Scientist: The target is a DNA-binding protein from Gammaproteobacteria, with this sequence: MSIDDEIRAHLERLGVVPLLGGLIPESVTAELLGYAPSYLRRLAAAGQPPLPYVRRGNRRFYKVDDIRRFATETVG

The starting nanobody, numbered sequentially along its chain, is: QVQLQESGGGLVQAGGSLRLSCAASGSIIFIKAMGWYRQAPGKEREFVAGIRLFRRIDYADSVKGRFTISRDNDTVYLQMNSLKPEDTAVYYCAAGIRYYSYSISGMAYWGQGTQVTVSS

This is the structural model for those sequences.
């Protein structure tokens, strides 16, 4: 099973359909990665967002492609 | 820096159950996989169960159907049911920064280990 298939399957378990352009809300992205819904917001507030995001108003969204890249890249 | 702390080990009779916990702290956002490994006296450390991002779960054949791995935020659990004397070992929690590997050499962080002893 490819990583793209794994991401899709987990999104289905969460009941989430990506927005146009593959955008996932911040709290859902945190849950997709296995963390509490507020975790990414806390990292961003501390100036340490771990992956790129798109801001729409006061909300952050994360591209599925960036989530996949984050998951497969070695830190450093 | 990531620190891992195991708990929940102990002595149990064959057929019994134990639940192990592994709490992770530090820079945990970069962890791609967590797993449980075990080492019996005189044997090499071996993979038991692992959980990757997106809830991908894998088990060693020897524990399938008896052990269940799960994750709740920064804590990973191993529910061990129907325990056998051959499950006796020190159980280690480990965390890796590579998505595709549960190899021992690929795991970047290790806990201290917790003893599980199953008596007949």
């Amino acid at each position: 099973m490819s990583i793209d298939d794994e991401i899709r399957a987990h999104l289905e378990r969460l009941g989430v359909v990506p927005l146009l352009g593959g955008l996932i809300p911040e709290s859902v992205t945190a849950e997709l990665l296995g963390y509490a819904p507020s975790y990414l917001r806390r990292l961003a507030a501390a100036g340490q967002p771990p992956l790129p995001y798109v801001r729409r108003g006061n909300r952050r969204f994360y591209k599925v492609d960036d989530i996949r890249r984050f998951a497969t890249e070695t830190v450093g | 820096q990531v620190q891992l702390q195991e708990s929940g080990g102990g002595l149990v009779q064959a057929g019994g159950s134990l639940r192990l916990s592994c709490a992770a702290s530090g820079s945990i956002i970069f962890i791609k996989a967590m797993g449980w490994y075990r080492q019996a006296p005189g044997k090499e450390r071996e993979f038991v169960a692992g959980i990757r991002l997106f809830r991908r779960i894998d088990y060693a054949d020897s524990v399938k159907g008896r052990f269940t791995i799960s994750r709740d935020n920064d804590t990973v659990y191993l529910q061990m049911n129907s325990l056998k004397p051959e499950d006796t070992a020190v159980y280690y929690c480990a965390a890796g920064i590579r998505y595709y590997s549960y190899s021992i050499s690929g795991m970047a962080y290790w806990g201290q280990g917790t003893q599980v002893t199953v008596s007949s």

Colleague: All structures and binding effects here are computed, and none is measured.

Scientist: If Phe54Val + Arg55Gln + Tyr99Met were made in the binder, would predicted binding suffer?

Colleague: Yes, it would, and the parent sequence stays. In CDR2, Phe54 lies against the target's Ile3, Ile7, Leu32, Leu33 and Ile67, and Arg55 against its His10. Tyr99 in CDR3 hydrogen-bonds to the target's Glu6. The variant has no reliable pose. Valine may be too short for that hydrophobic patch, and methionine lacks tyrosine's hydroxyl, but their effects can't be separated.

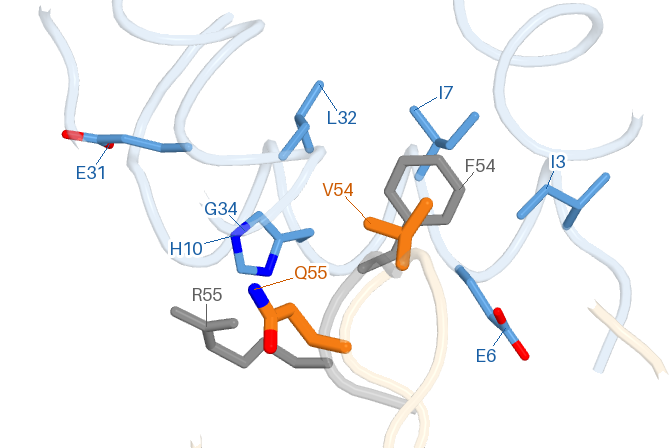
Phe54Val and Arg55Gln near the target's Ile3, Ile7, His10 and Leu32, with old side chains gray, new ones orange and target residues blue. Each close-up shows one of several predicted models, with close polar atoms joined by dashes; the discussion ignores those that don't recur across predictions.

Scientist: Is the Leu53Trp + Ile97Thr + Tyr99Trp variant worth pursuing?

Colleague: No, it is predicted to bind far worse. Leu53 in CDR2 rests on the target's Leu33 and Ala71, while Ile97 and Tyr99 in CDR3 meet its Thr74 and Ile3, respectively. No convincing complex forms. The bulky tryptophans may crowd these surfaces, and threonine offers less nonpolar contact than isoleucine.

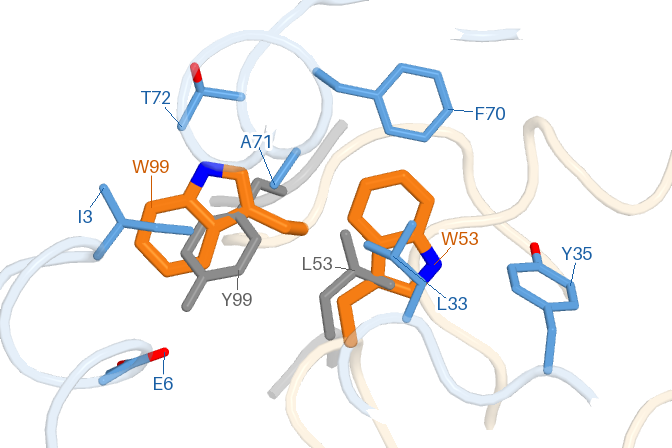
Tyr99Trp and Leu53Trp with the target's Ile3, Glu6, Leu33 and Ala71.

Scientist: Can Ile31Met + Phe54Leu + Arg55Thr be regarded as beneficial?

Colleague: Yes, it is predicted to help, and it becomes the parent sequence. Leu54 covers less than phenylalanine did, but keeps the target's Ile7, Leu32, Leu33 and Ala71 and gains a backbone-to-backbone hydrogen bond with Leu33. Thr55 only grazes the target's His10, and Met31 in CDR1 makes no lasting contact, where isoleucine brushed the target's Tyr35. Smaller side chains may let CDR2 sit closer, though no single replacement can take the credit.

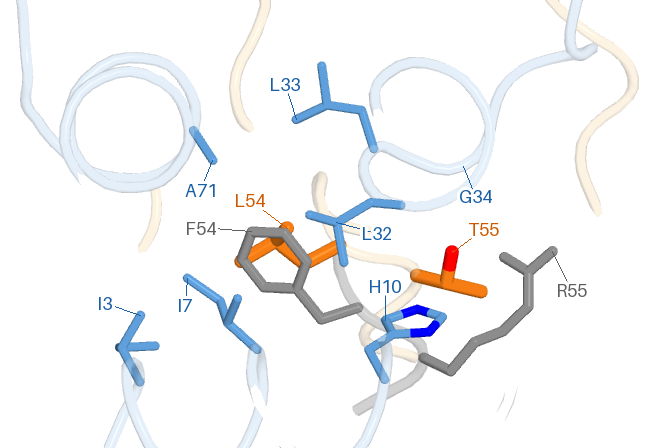
Phe54Leu and Arg55Thr beside the target's Ile7, His10, Leu32, Leu33 and Ala71.

Scientist: If the binder carried Ile28Tyr + Ile29Phe + Arg98Glu, would binding get stronger?

Colleague: No, it is expected to weaken greatly. Ile29 in CDR1 nestles against the target's Tyr35, Tyr39 and Phe70, whereas Ile28 and CDR3's Arg98 make only glancing contact. The variant can't be placed with confidence. A rigid ring at 29 may fit poorly among those aromatics, but the other ring or the charge reversal could also matter.

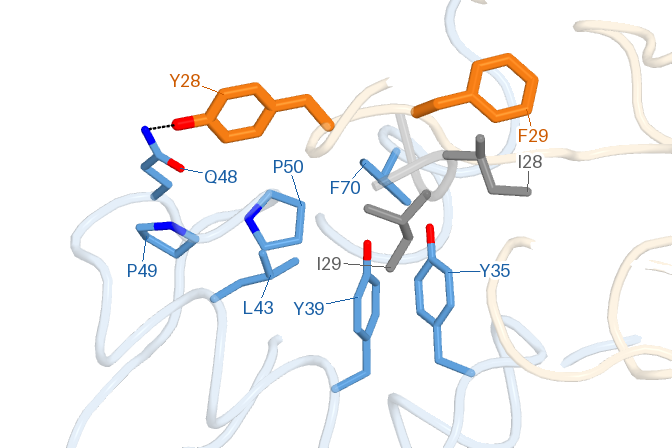
Ile29Phe and Ile28Tyr with the target's Tyr35, Tyr39, Leu43 and Phe70.

Scientist: What would you anticipate from Leu54Tyr alone?

Colleague: A steep decline in predicted binding. Leucine sits on the target's Ile7, Leu32, Leu33 and Ala71, and tyrosine yields no dependable pose. Phenylalanine fitted here in the starting design, so the ring alone is an unlikely explanation. The added hydroxyl may be costly to bury, or the reshaped loop may no longer accommodate a ring.

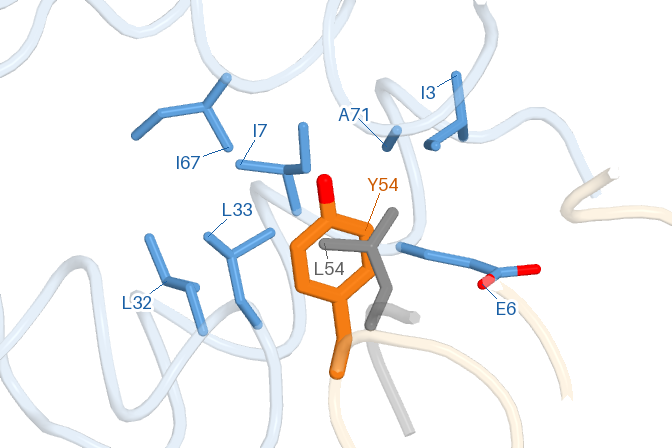
Leu54Tyr among the target's Ile7, Leu32, Leu33, Ile67 and Ala71.

Scientist: Does Ile28Met reduce binding?

Colleague: No, it increases predicted binding and is carried forward. Ile28 only skims the target's Tyr35 and Tyr39, while Met28 hydrogen-bonds to Tyr35 through its backbone. An unbranched side chain may let CDR1 settle more easily. The contacts explain this only partly, since the binder's Ser27 loses a hydrogen bond to the target's Tyr39 and its Phe30 leaves the target's Phe70.

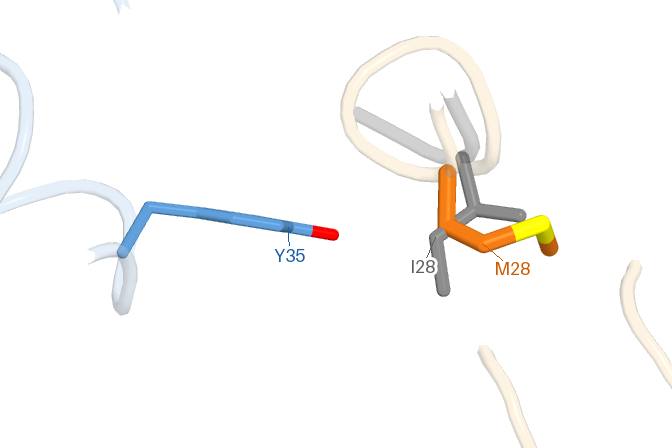
Ile28Met next to the target's Tyr35.

Scientist: Would binding suffer with Ile29Gly + Met31Ile + Tyr100Arg?

Colleague: Yes, severely, according to the prediction, which finds no credible arrangement. Glycine removes the side chain that meets the target's Tyr35, Tyr39, Pro50 and Phe70, and may loosen CDR1. In CDR3, arginine replaces a ring resting on the target's Thr72. Position 31 merely reverts to its starting residue, so I suspect the other replacements more.

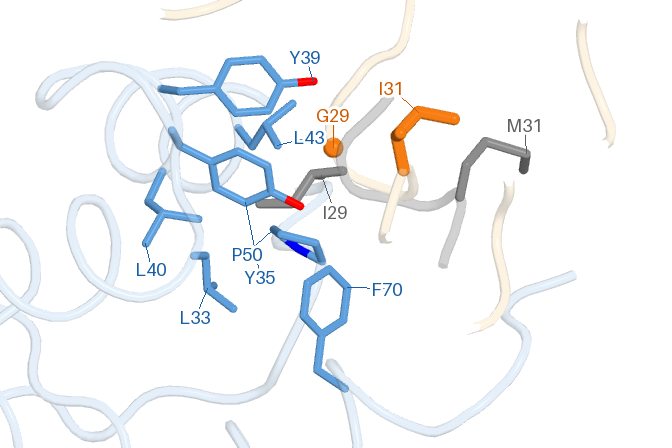
Ile29Gly and Met31Ile near the target's Tyr35, Tyr39, Pro50 and Phe70.

Scientist: Is Phe30Val + Lys32Ile + Arg98Glu worth pursuing?

Colleague: No, its modelled binding is much poorer, with no trustworthy pose. In CDR1, Phe30 leans on the target's Pro50, and Lys32 hydrogen-bonds to the backbone of the target's Phe70. Valine has less reach, and isoleucine's side chain can't donate that bond. Arg98Glu appears in a losing combination again, but its own effect is unknown.

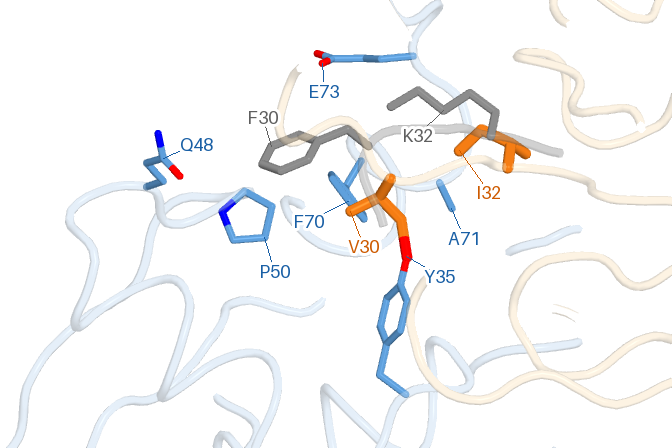
Phe30Val and Lys32Ile with the target's Pro50, Phe70, Ala71 and Glu73.

Scientist: Can Tyr99Trp by itself be considered beneficial?

Colleague: No, it is predicted to be highly detrimental. Tyr99 now lies against the target's Ile3, Ala71 and Thr72, and with tryptophan the placement becomes uncertain. The larger ring system may not fit between those helical surfaces. This replacement could have been enough to spoil the earlier combination containing it.

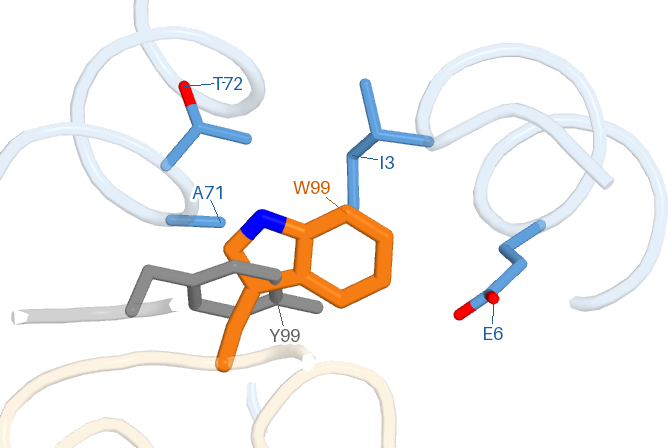
Tyr99Trp beside the target's Ile3, Glu6, Ala71 and Thr72.

Scientist: With Arg56Lys, would binding get stronger?

Colleague: No, predicted binding stays about the same, so the parent sequence keeps arginine. Either residue at this CDR2 position forms a salt bridge with the target's Glu6, although lysine loses some packing against it. The binder's Ser27 and Phe30 regain their contacts with the target's Tyr39 and Phe70, without net benefit. Either positive side chain seems to serve.

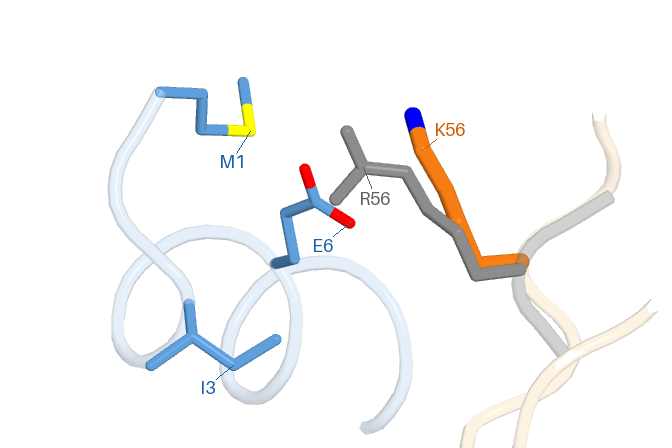
Arg56Lys with the target's Met1, Ile3 and Glu6.

Scientist: What would you anticipate from Phe30Leu + Leu53Ile + Tyr100Thr?

Colleague: A large predicted decline, with no well-defined complex. Phe30 and Tyr100 give up rings that meet the target's Pro50 and Thr72, respectively. Leu53 lies on the target's Phe70 and Ala71, where isoleucine, branching nearer the backbone, may fit differently. Any of these could contribute.

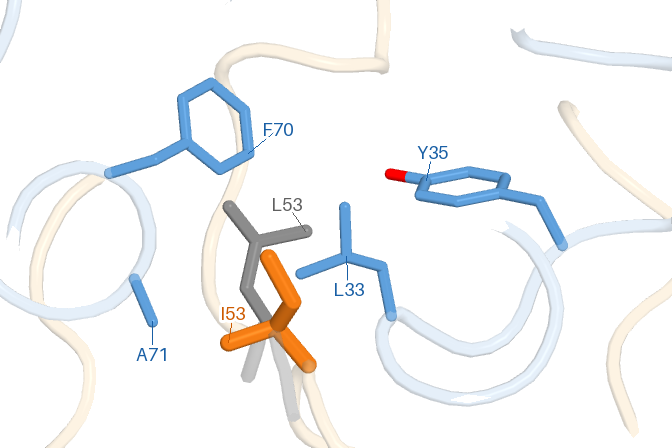
Leu53Ile near the target's Leu33, Tyr35, Phe70 and Ala71.

Scientist: Does Lys32Tyr + Leu54Ile + Arg98Asn reduce binding?

Colleague: Yes, sharply in the prediction, and no reliable pose remains. Tyrosine removes the amine with which Lys32 reaches the backbone of the target's Phe70. Isoleucine's branching might disturb the backbone hydrogen bond between position 54 and the target's Leu33. Arg98 had little contact to lose, though the blame can't be assigned.

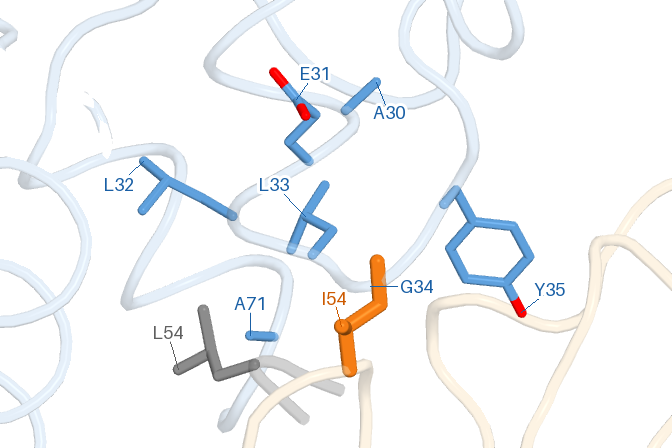
Leu54Ile, overlaid on the parent sequence's pose, with the target's Leu32, Leu33, Gly34 and Ala71.

Scientist: If Ser27Thr + Arg98Lys + Tyr99Glu were made, would binding suffer?

Colleague: No, predicted binding would actually improve, and this becomes the parent sequence. Thr27 in CDR1, with its extra methyl, rests on the target's Tyr39 and Leu43, which serine only brushed. Lys98 pairs backbone to backbone with the target's Val75, where arginine just grazed Thr74. Glu99 leaves the target's Ile3, Ala71 and Thr72, and the binder's Tyr100 now covers them. The binder's Lys32 also gains a hydrogen bond to the backbone of the target's Glu73. CDR3 seems to reseat itself, but the gain belongs to the set.

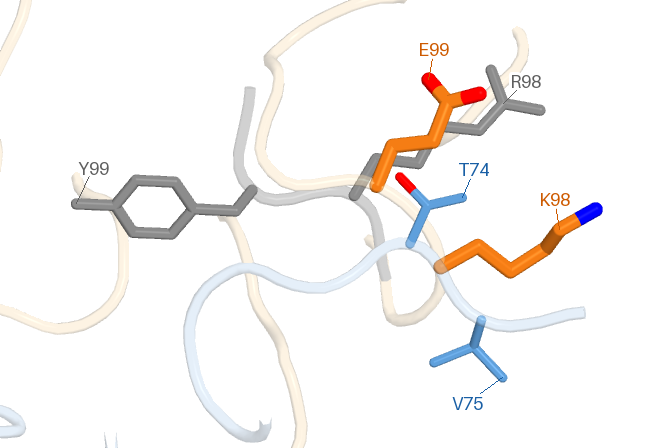
Tyr99Glu and Arg98Lys near the target's Thr74 and Val75, with the previous binder overlaid on the new pose.

Scientist: Is Phe30Leu worth pursuing on its own?

Colleague: No, it is predicted to bind worse. Leucine keeps the target's Pro50 and Phe70 and adds its Tyr35 and Leu43, but CDR1 shifts. The binder's Thr27 comes off the target's Tyr39 and Leu43, and Met28 moves onto them, losing its backbone hydrogen bond to Tyr35. Phenylalanine may hold the loop in a better position, which extra contacts don't make up for.

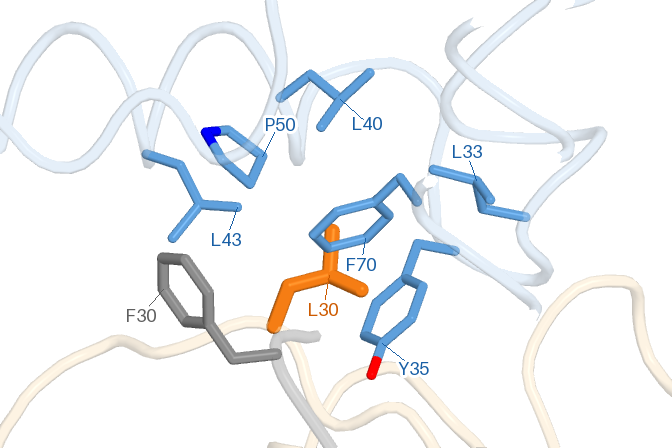
Phe30Leu among the target's Tyr35, Leu43, Pro50 and Phe70.

Scientist: Can Ile29Trp + Lys98Phe + Tyr100Phe be regarded as beneficial?

Colleague: No, it is computed to be very detrimental, leaving no convincing pose. Ile29 is surrounded by the target's Leu33, Tyr35, Tyr39, Pro50 and Phe70, probably too snugly for tryptophan. Phenylalanine at 98 might disturb the backbone pairing with the target's Val75, and position 100 loses its hydroxyl. Their separate effects are unresolved.

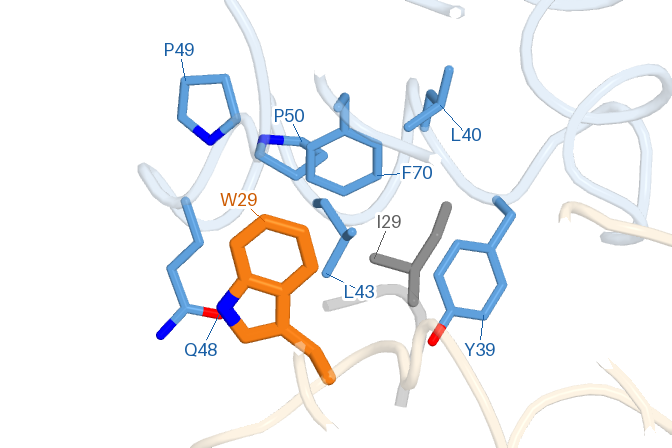
Ile29Trp, overlaid on the parent sequence's pose, with the target's Tyr39, Leu43, Pro50 and Phe70.

Scientist: If the binder carried Leu54Lys + Ile97Asp + Lys98Trp, would binding get stronger?

Colleague: No, it is expected to be far weaker, and the variant can't be positioned reliably. Lysine brings a charge to the target's nonpolar Ile7, Leu33 and Ala71, a plausible penalty. Aspartate replaces a light contact with the target's Val75, and tryptophan adds bulk where the binder's backbone pairs with that residue.

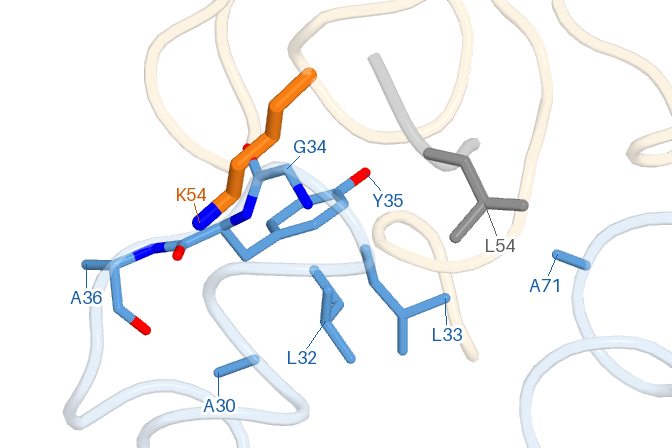
Leu54Lys, overlaid on the parent sequence's pose, near the target's Leu32, Leu33 and Ala71.

Scientist: Which design comes out best overall?

Colleague: The one carrying Ser27Thr + Ile28Met + Ile31Met + Phe54Leu + Arg55Thr + Arg98Lys + Tyr99Glu. Its predicted binding is far better than the starting design's, with moderate confidence in the interface. Its sequence is: QVQLQESGGGLVQAGGSLRLSCAASGTMIFMKAMGWYRQAPGKEREFVAGIRLLTRIDYADSVKGRFTISRDNDTVYLQMNSLKPEDTAVYYCAAGIKEYSYSISGMAYWGQGTQVTVSS

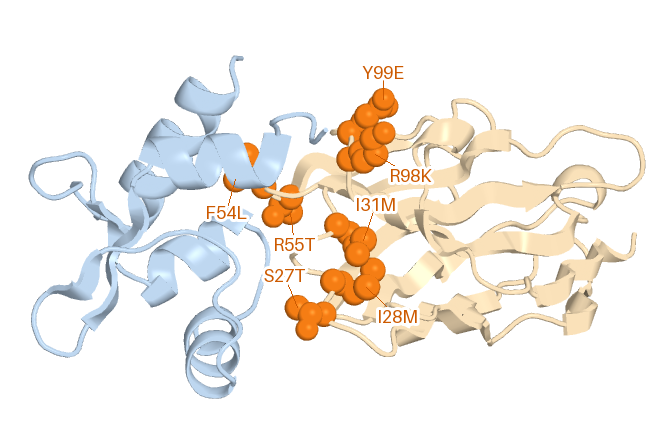
The whole final complex, with the target pale blue, the binder pale orange and side chains that differ from the start as orange spheres.

Scientist: So what does this target want from a binder?

Colleague: The predictions favor moderately sized hydrophobic side chains on its nonpolar patches: Ile29 among the target's Tyr35, Tyr39 and Phe70, Leu53 on its Phe70 and Ala71, and Leu54 on its Ile7 and Leu33. Rings suit positions 30 and 100, over the target's Pro50 and its Ile3, Ala71 and Thr72, respectively. Unbranched methionine is preferred to isoleucine at 28, and Thr27 adds packing beside it.

Polar contacts complete the modelled interface: a positive residue at 56 for the target's Glu6, Lys32 for the backbone of its Phe70 and Glu73, and hydrogen bonds from the binder's backbone at 28, 29, 54 and 98. The binder's framework residues Arg71, Asn73 and Asp74 also meet the target from Gly34 to Tyr39, though they are never varied.

The clearest things to avoid are tyrosine at 54, tryptophan at 99 and leucine at 30, each predicted to weaken binding on its own. The predictions also discourage enlarging or removing the side chain at 29, giving up Lys32 and putting charge at 54, although that evidence comes only from combined replacements.